Biochemist: The target is a DNA-binding Xre family transcriptional regulator from Weeksellaceae: MEILRIKEVAKLKGYSLEDISSKLGISYVALYKKLKTAKLDTLKEIAEILQCDIHELLEPGSQYAHFYDPKTEEWLGIRKR

The starting design is a 71-residue minibinder: SSPEEREREAAALIREIARRLGVEVPEEMVERMAREVGEILLRLIRSMVESPRATPAEMREMLAFLSGLAQ

Folding the sequences together gives this model.
């Protein structure tokens, strides 16, 4: 998923795609379909499950990067490189 | 992973699902299904196969979905 980094953020938070499907109460196929359409409401639901900001789920443009505190691993935001 | 490695893993996972369900899927169809499996779908299929809680109903749904993609 080039625009979304849901799998990567889930891994950082200790969740699997199975955990996401389970918490949403949907099958693996249904989750795949939701990820393909990537509606804003779907992103909000996933962000709530992962206990993260919806912006953390977005792949930034090449001039930007996600920044994490090296000690606490807290997401600090998207900043210009 | 390369597209070839992804396709090989997808084919192996599809064969495993078929084995668990006790259904025969022709090898040509397995190959067609595997060609339709991108990175996201591959990870979901892998997660399902590796899960001790995946049900036959979920596996049948996935196989039917893949068959539809391969048309």
């Amino acid at each position: 998923m080039e625009i979304l980094r849901i799998k990567e953020v889930a891994k950082l938070k200790g969740y699997s795609l199975e955990d996401i499907s389970s918490k949403l109460g949907i099958s693996y196929v249904a989750l795949y379909k939701k990820l393909k359409t990537a509606k804003l409401d779907t992103l909000k639901e996933i962000a709530e499950i992962l206990q993260c900001d919806i912006h953390e789920l977005l792949e930034p443009g090449s001039q930007y990067a996600h920044f994490y505190d090296p000690k606490t691993e807290e997401w600090l935001g998207i900043r210009k490189r | 992973s390369s597209p070839e490695e992804r396709e090989r893993e997808a084919a192996a996972l599809i064969r495993e699902i078929a084995r668990r369900l006790g259904v025969e899927v022709p090898e040509e169809m397995v190959e067609r299904m595997a060609r339709e499996v991108g990175e996201i779908l591959l990870r979901l299929i892998r997660s399902m196969v590796e899960s001790p809680r995946a049900t036959p109903a979920e596996m049948r749904e996935m196989l039917a979905f893949l068959s539809g993609l391969a048309q």

Where do they meet?

Structural biologist: Binder helices 3 and 4 cover target L17, Y28, V29 and Y32, with further contacts to target K7, E18, S27 and K33. All structures and outcomes here are computed predictions, with no measurements behind them. Each design is compared with its parent, the best design up to that point.

Biochemist: What does R43D do in the binder?

Structural biologist: It gives a large predicted gain and becomes the parent. R43, on helix 3, lies against target K7, putting two positive charges together. Aspartate keeps the contact and forms a salt bridge, so the likely benefit is trading repulsion for attraction.

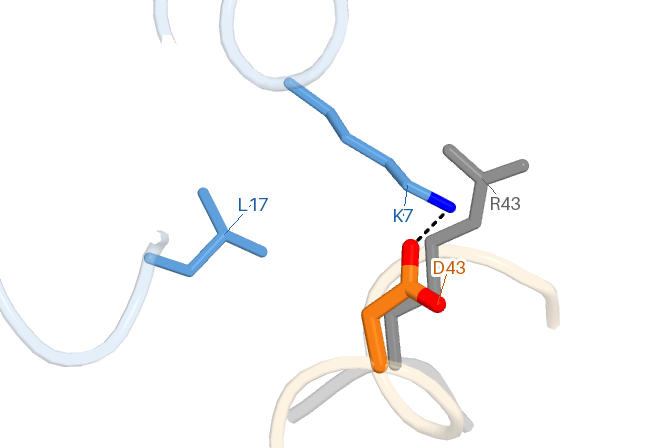
R43D beside target K7 and L17, with the old side chain gray, the new one orange and target residues blue. Only one of the repeated predictions is pictured each time, with dashes for its possible hydrogen bonds; only those that persist from model to model count as bonds in the text.

Biochemist: What about E58R with M62F?

Structural biologist: That design scores far below the parent. On helix 4, E58 rests against target Y28 and M62 against target V29, but the variant has no reliable placement. Either the reversed charge or the bulkier ring could be responsible.

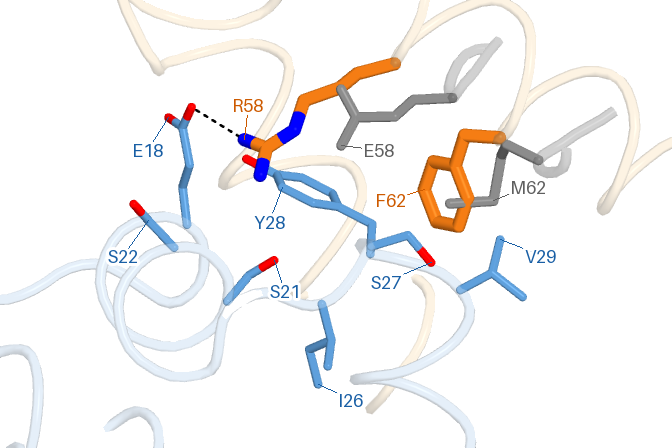
E58R and M62F near target S27, Y28 and V29.

Biochemist: And I40V with M48L?

Structural biologist: Predicted binding is about unchanged, so the parent stays. Both helix 3 positions remain hydrophobic and keep their partners, target Y32 for position 40 and target Y28 for position 48. That Y28 ring also gains a contact with binder S47 and loses one with binder E58.

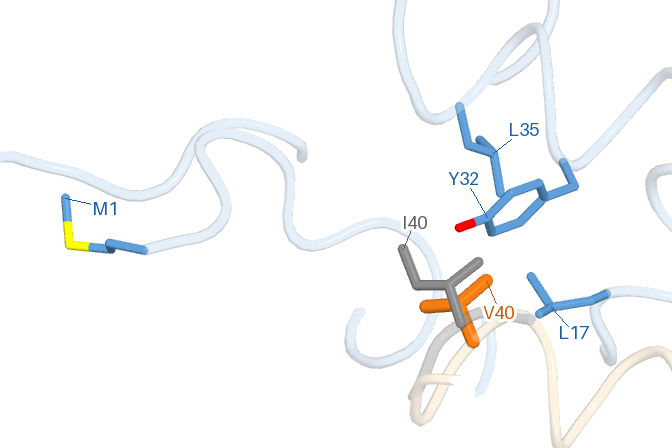
I40V near target L17, Y32 and L35.

Biochemist: How does E61R fare?

Structural biologist: It brings a large predicted loss. E61, on helix 4, hydrogen-bonds to target S27 and touches target V29. With arginine, the complex cannot be modelled with confidence. Its broad guanidinium group may fit poorly here, though no contacts are available to confirm that.

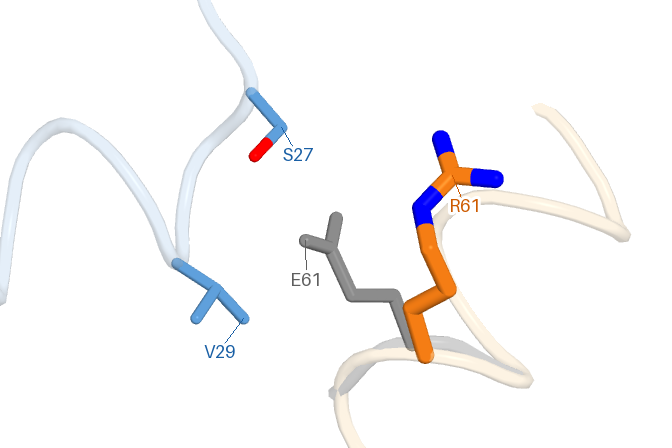
E61R overlaid on the parent's pose, with target S27 and V29.

Biochemist: What happens with L44Y and M62Q?

Structural biologist: Predicted binding is greatly reduced. In the parent, helix 3 residue L44 nestles among target L17, Y28 and Y32, while M62 meets target V29. The variant finds no convincing binding position. Tyrosine may crowd the first site, or glutamine may be too polar for the second.

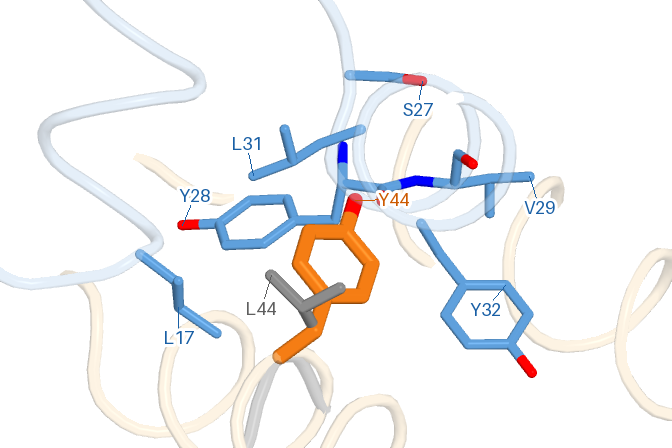
L44Y overlaid on the parent's pose, among target L17, Y28, L31 and Y32.

Biochemist: And D43W?

Structural biologist: It scores level with the parent, and D43 stays. Tryptophan gives up the salt bridge but spreads over target I6, K7, A10 and L17, while binder S47 also reaches target L17. The added hydrophobic packing plausibly makes up for the lost charge pair.

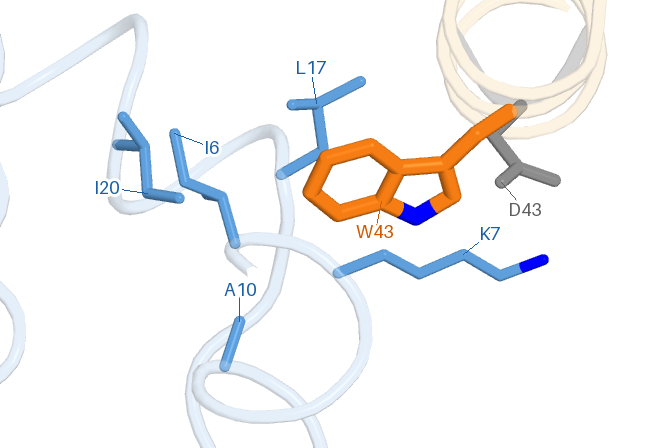
D43W with target I6, K7, A10 and L17.

Biochemist: What does I40T do?

Structural biologist: The score hardly moves. Threonine sits against target Y32 as isoleucine does. Both branch at the beta carbon, like valine, so that shape may be enough even with a polar group. The parent keeps I40.

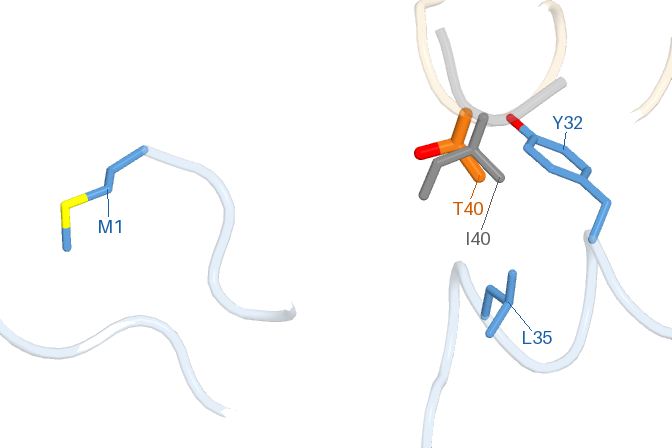
I40T near target Y32 and L35.

Biochemist: How about G38D with S47A?

Structural biologist: This design is superior by the score, and both substitutions carry forward. G38, in a binder loop, has no lasting contact with the target. Aspartate there leans on target Y32, hydrogen-bonds to it and forms a salt bridge with target K36. On helix 3, S47 grazes target E18 and Y28, and alanine grazes only Y28. Binder I40 also picks up target L35. The new polar contacts suggest D38 matters more, but the pair does not separate the effects.

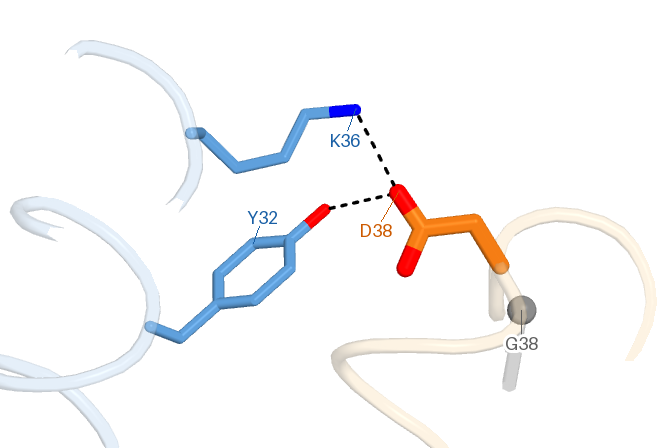
G38D beside target Y32 and K36.

Biochemist: And D38W with A47W?

Structural biologist: The pair is far inferior by the score, with no dependable model of the complex. It removes the carboxylate that engages target Y32 and K36, and puts a large ring where alanine just brushes target Y28. Lost polar contacts, crowding or both could explain it.

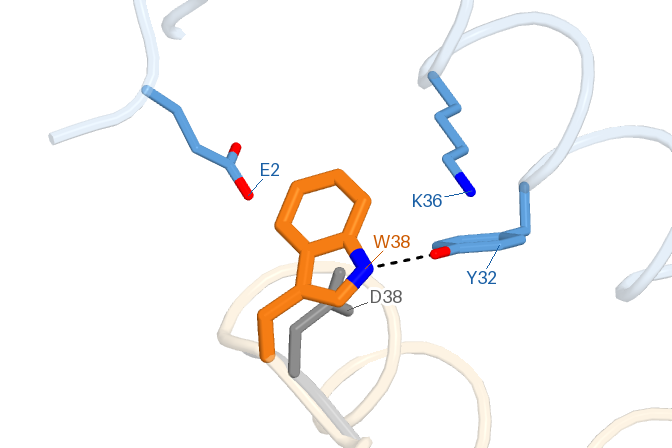
D38W near target E2, Y32 and K36.

Biochemist: What comes of A47L with M48F?

Structural biologist: A predicted loss. Leucine presses on target Y28 more fully than alanine, phenylalanine replaces methionine against the same ring, and binder L44 joins them. However, binder I40 loses target L35 and L44 loses target L31. Extra bulk around Y28 may shift the helix away from those neighbors. Binder R46 is also no longer near the like-charged target K7, which apparently does not compensate.

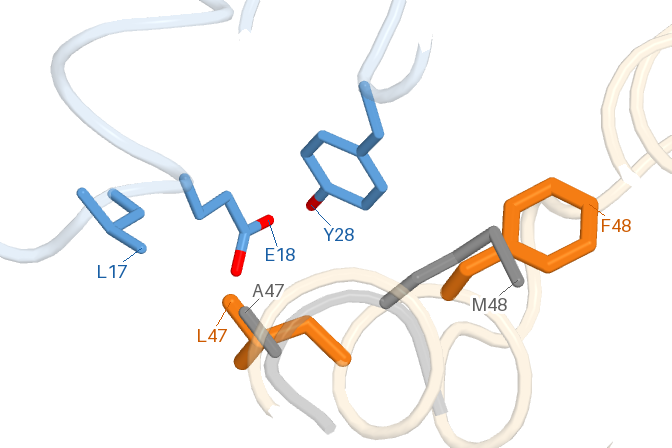
A47L and M48F with target L17, E18 and Y28.

Biochemist: What about R53H with E61Y?

Structural biologist: Predicted binding is essentially unchanged, and neither is kept. Loop residue R53 forms a salt bridge with target E18, which histidine scarcely reaches. Tyrosine at 61 loses the hydrogen bond to target S27 but lies against S27 and V29, and binder L44 gains target Y28. Either those polar links contribute little or the new packing offsets them.

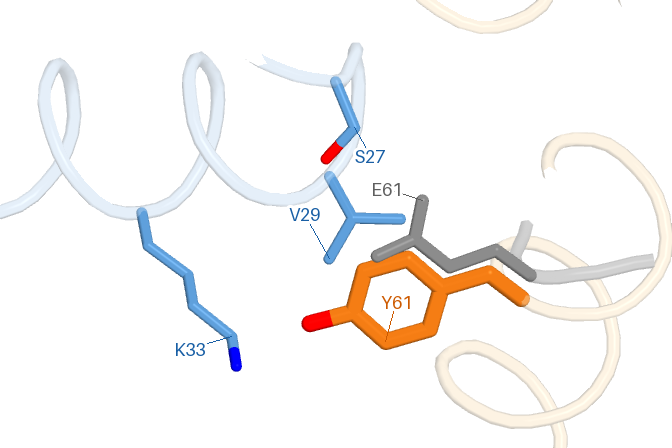
E61Y near target S27, V29 and K33.

Biochemist: And F65Y?

Structural biologist: It scores about the same as the parent, so F65 remains. Either ring on helix 4 covers target V29, Y32 and K33, and the added hydroxyl finds no new partner.

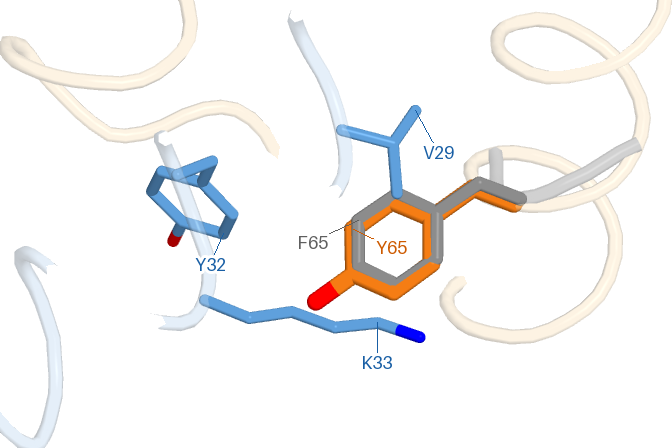
F65Y against target V29, Y32 and K33.

Biochemist: How does L41M compare?

Structural biologist: There is no clear predicted gain or loss, and L41 stays. Methionine preserves this helix 3 contact with target Y32, while binder L44 adds one with target Y28. A flexible hydrophobic chain of similar size seems an adequate replacement.

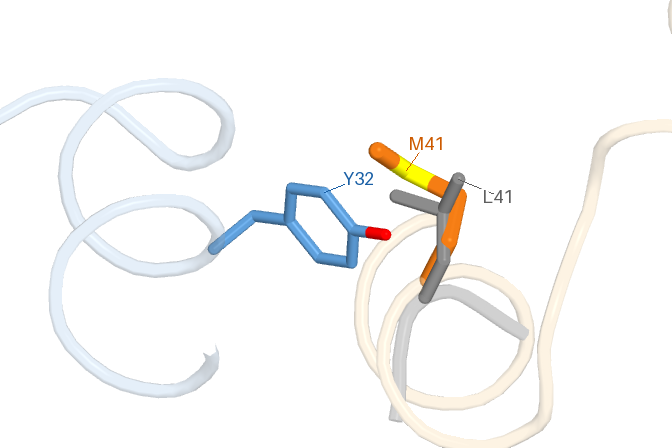
L41M beside target Y32.

Biochemist: What do A47S and E58Q do together?

Structural biologist: They leave predicted binding about where it is, and the parent stands. Serine skims target E18 as well as the Y28 that alanine brushes, and glutamine keeps glutamate's contact with target Y28. Since serine can return here at no apparent cost, G38D looks the likelier source of the earlier gain.

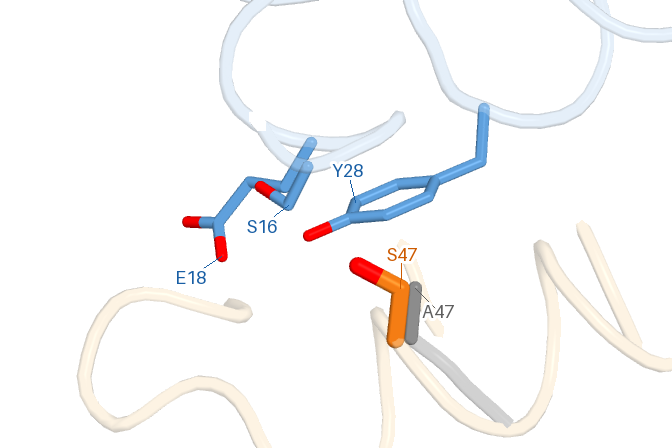
A47S near target S16, E18 and Y28.

Biochemist: And E58I?

Structural biologist: It is on a par with the parent by the score and is not kept. Isoleucine meets target Y28 as glutamate does, while binder L44 loses target L31. A more hydrophobic side chain at 58 offers no evident advantage.

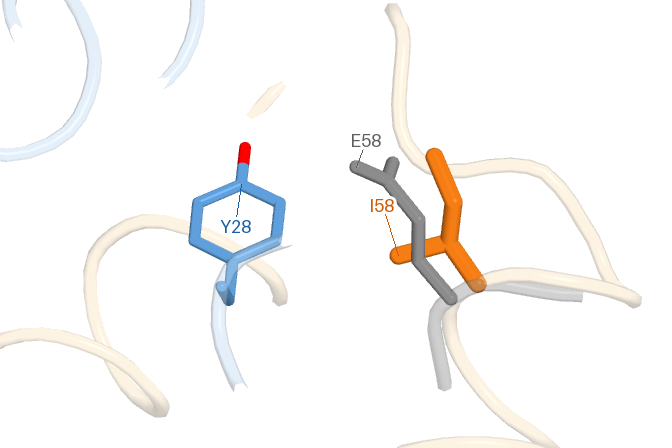
E58I beside target Y28.

Biochemist: What happens with L41T and M48V?

Structural biologist: Predicted binding is sharply reduced. In the parent, L41 rests on target Y32 and M48 on target Y28, whereas the variant's placement is uncertain. Both replacements are shorter and beta-branched, so they may fall short of the tyrosines or weaken helix 3. The loss cannot be assigned to either alone.

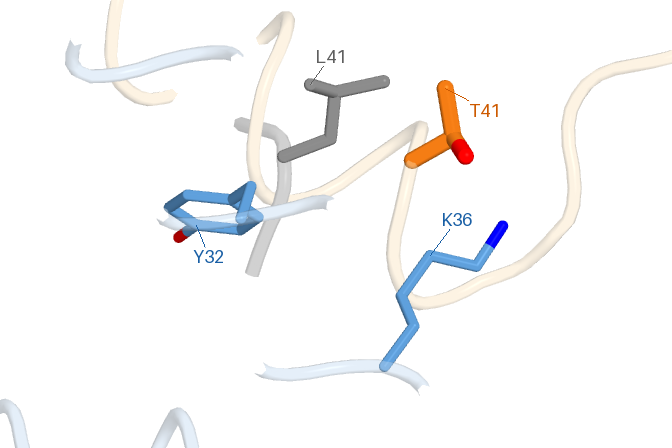
L41T near target Y32 and K36.

Biochemist: How about E58G?

Structural biologist: The score is much the same, so E58 stays. Glycine gives up the contact with target Y28, which binder L44 and A47 now touch instead. L44 loses target L31, and binder R46 no longer sits close to target K7. The side chain at 58 appears dispensable.

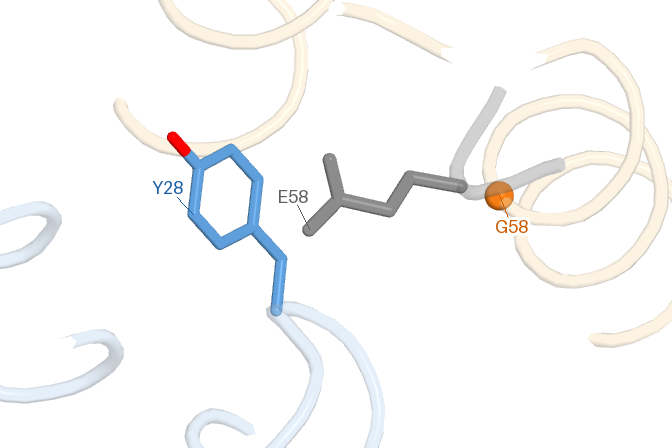
E58G near target Y28.

Biochemist: And L44V with E61K?

Structural biologist: Predicted binding is improved, and this becomes the parent. L44 contacts target L17, L31 and Y32, whereas valine contacts target Y28 and Y32. Binder M62 now reaches Y28 too. Lysine at 61 loses glutamate's hydrogen bond and only grazes target S27 and V29. A smaller residue at 44 may let the binder settle around the tyrosines, but the contacts do not clearly explain the gain, and neither substitution is isolated. It does suggest that positive charge alone cannot account for the E61R result.

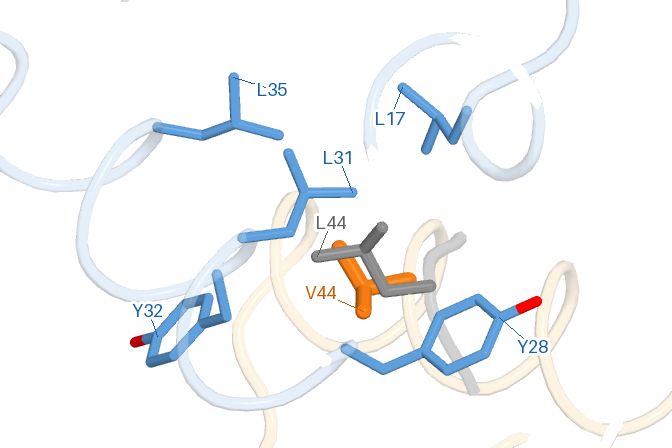
L44V among target L17, Y28, L31 and Y32.

Biochemist: What about L41V with M62L?

Structural biologist: That is a large predicted loss, and the parent is retained. L41 lies against target Y32 and M62 spans target Y28 and V29, but no trustworthy arrangement emerges for the variant. Both replacements are hydrophobic, so reach or shape probably matters at one or both positions.

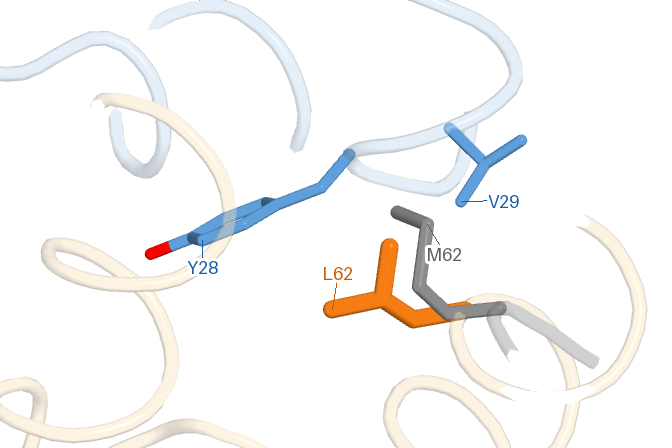
M62L near target Y28 and V29.

Biochemist: Which design is best overall?

Structural biologist: The one carrying G38D, R43D, L44V, S47A and E61K, which scores far above the start and has a confidently predicted interface. Its sequence is: SSPEEREREAAALIREIARRLGVEVPEEMVERMAREVDEILLDVIRAMVESPRATPAEMRKMLAFLSGLAQ

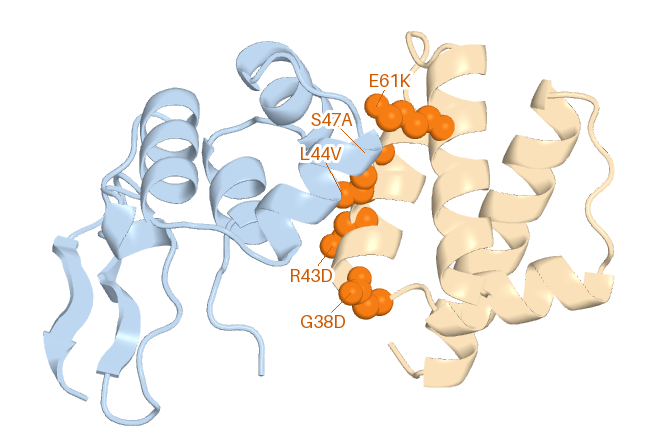
The whole final complex, with the target pale blue, the binder pale orange and side chains that differ from the start as orange spheres.

Biochemist: So what does this target want from a binder?

Structural biologist: The predictions favor hydrophobic packing around target Y28, V29 and Y32, flanked by acidic residues facing the target's lysines. Binder I40, L41, V44 and F65 surround Y32, while V44, M48 and M62 cover Y28, and M62 and F65 meet V29. Binder D38 engages target Y32 and K36, and D43 pairs with target K7. Tryptophan serves about as well at 43, but arginine scores far lower.

In the binder's hydrophobic patch, they accept isoleucine, valine or threonine at 40, leucine or methionine at 41 and 48, and phenylalanine or tyrosine at 65. They favor valine at 44 when paired with lysine at 61, and a small residue at 47. Position 58 tolerates glutamine, isoleucine and even glycine.

They disfavor arginine at 61, along with designs that add bulk at 44 or 47, put short beta-branched residues at 41 or 48, or replace M62. Apart from E61R, those warnings come from paired substitutions, so each position's share of the predicted loss remains uncertain.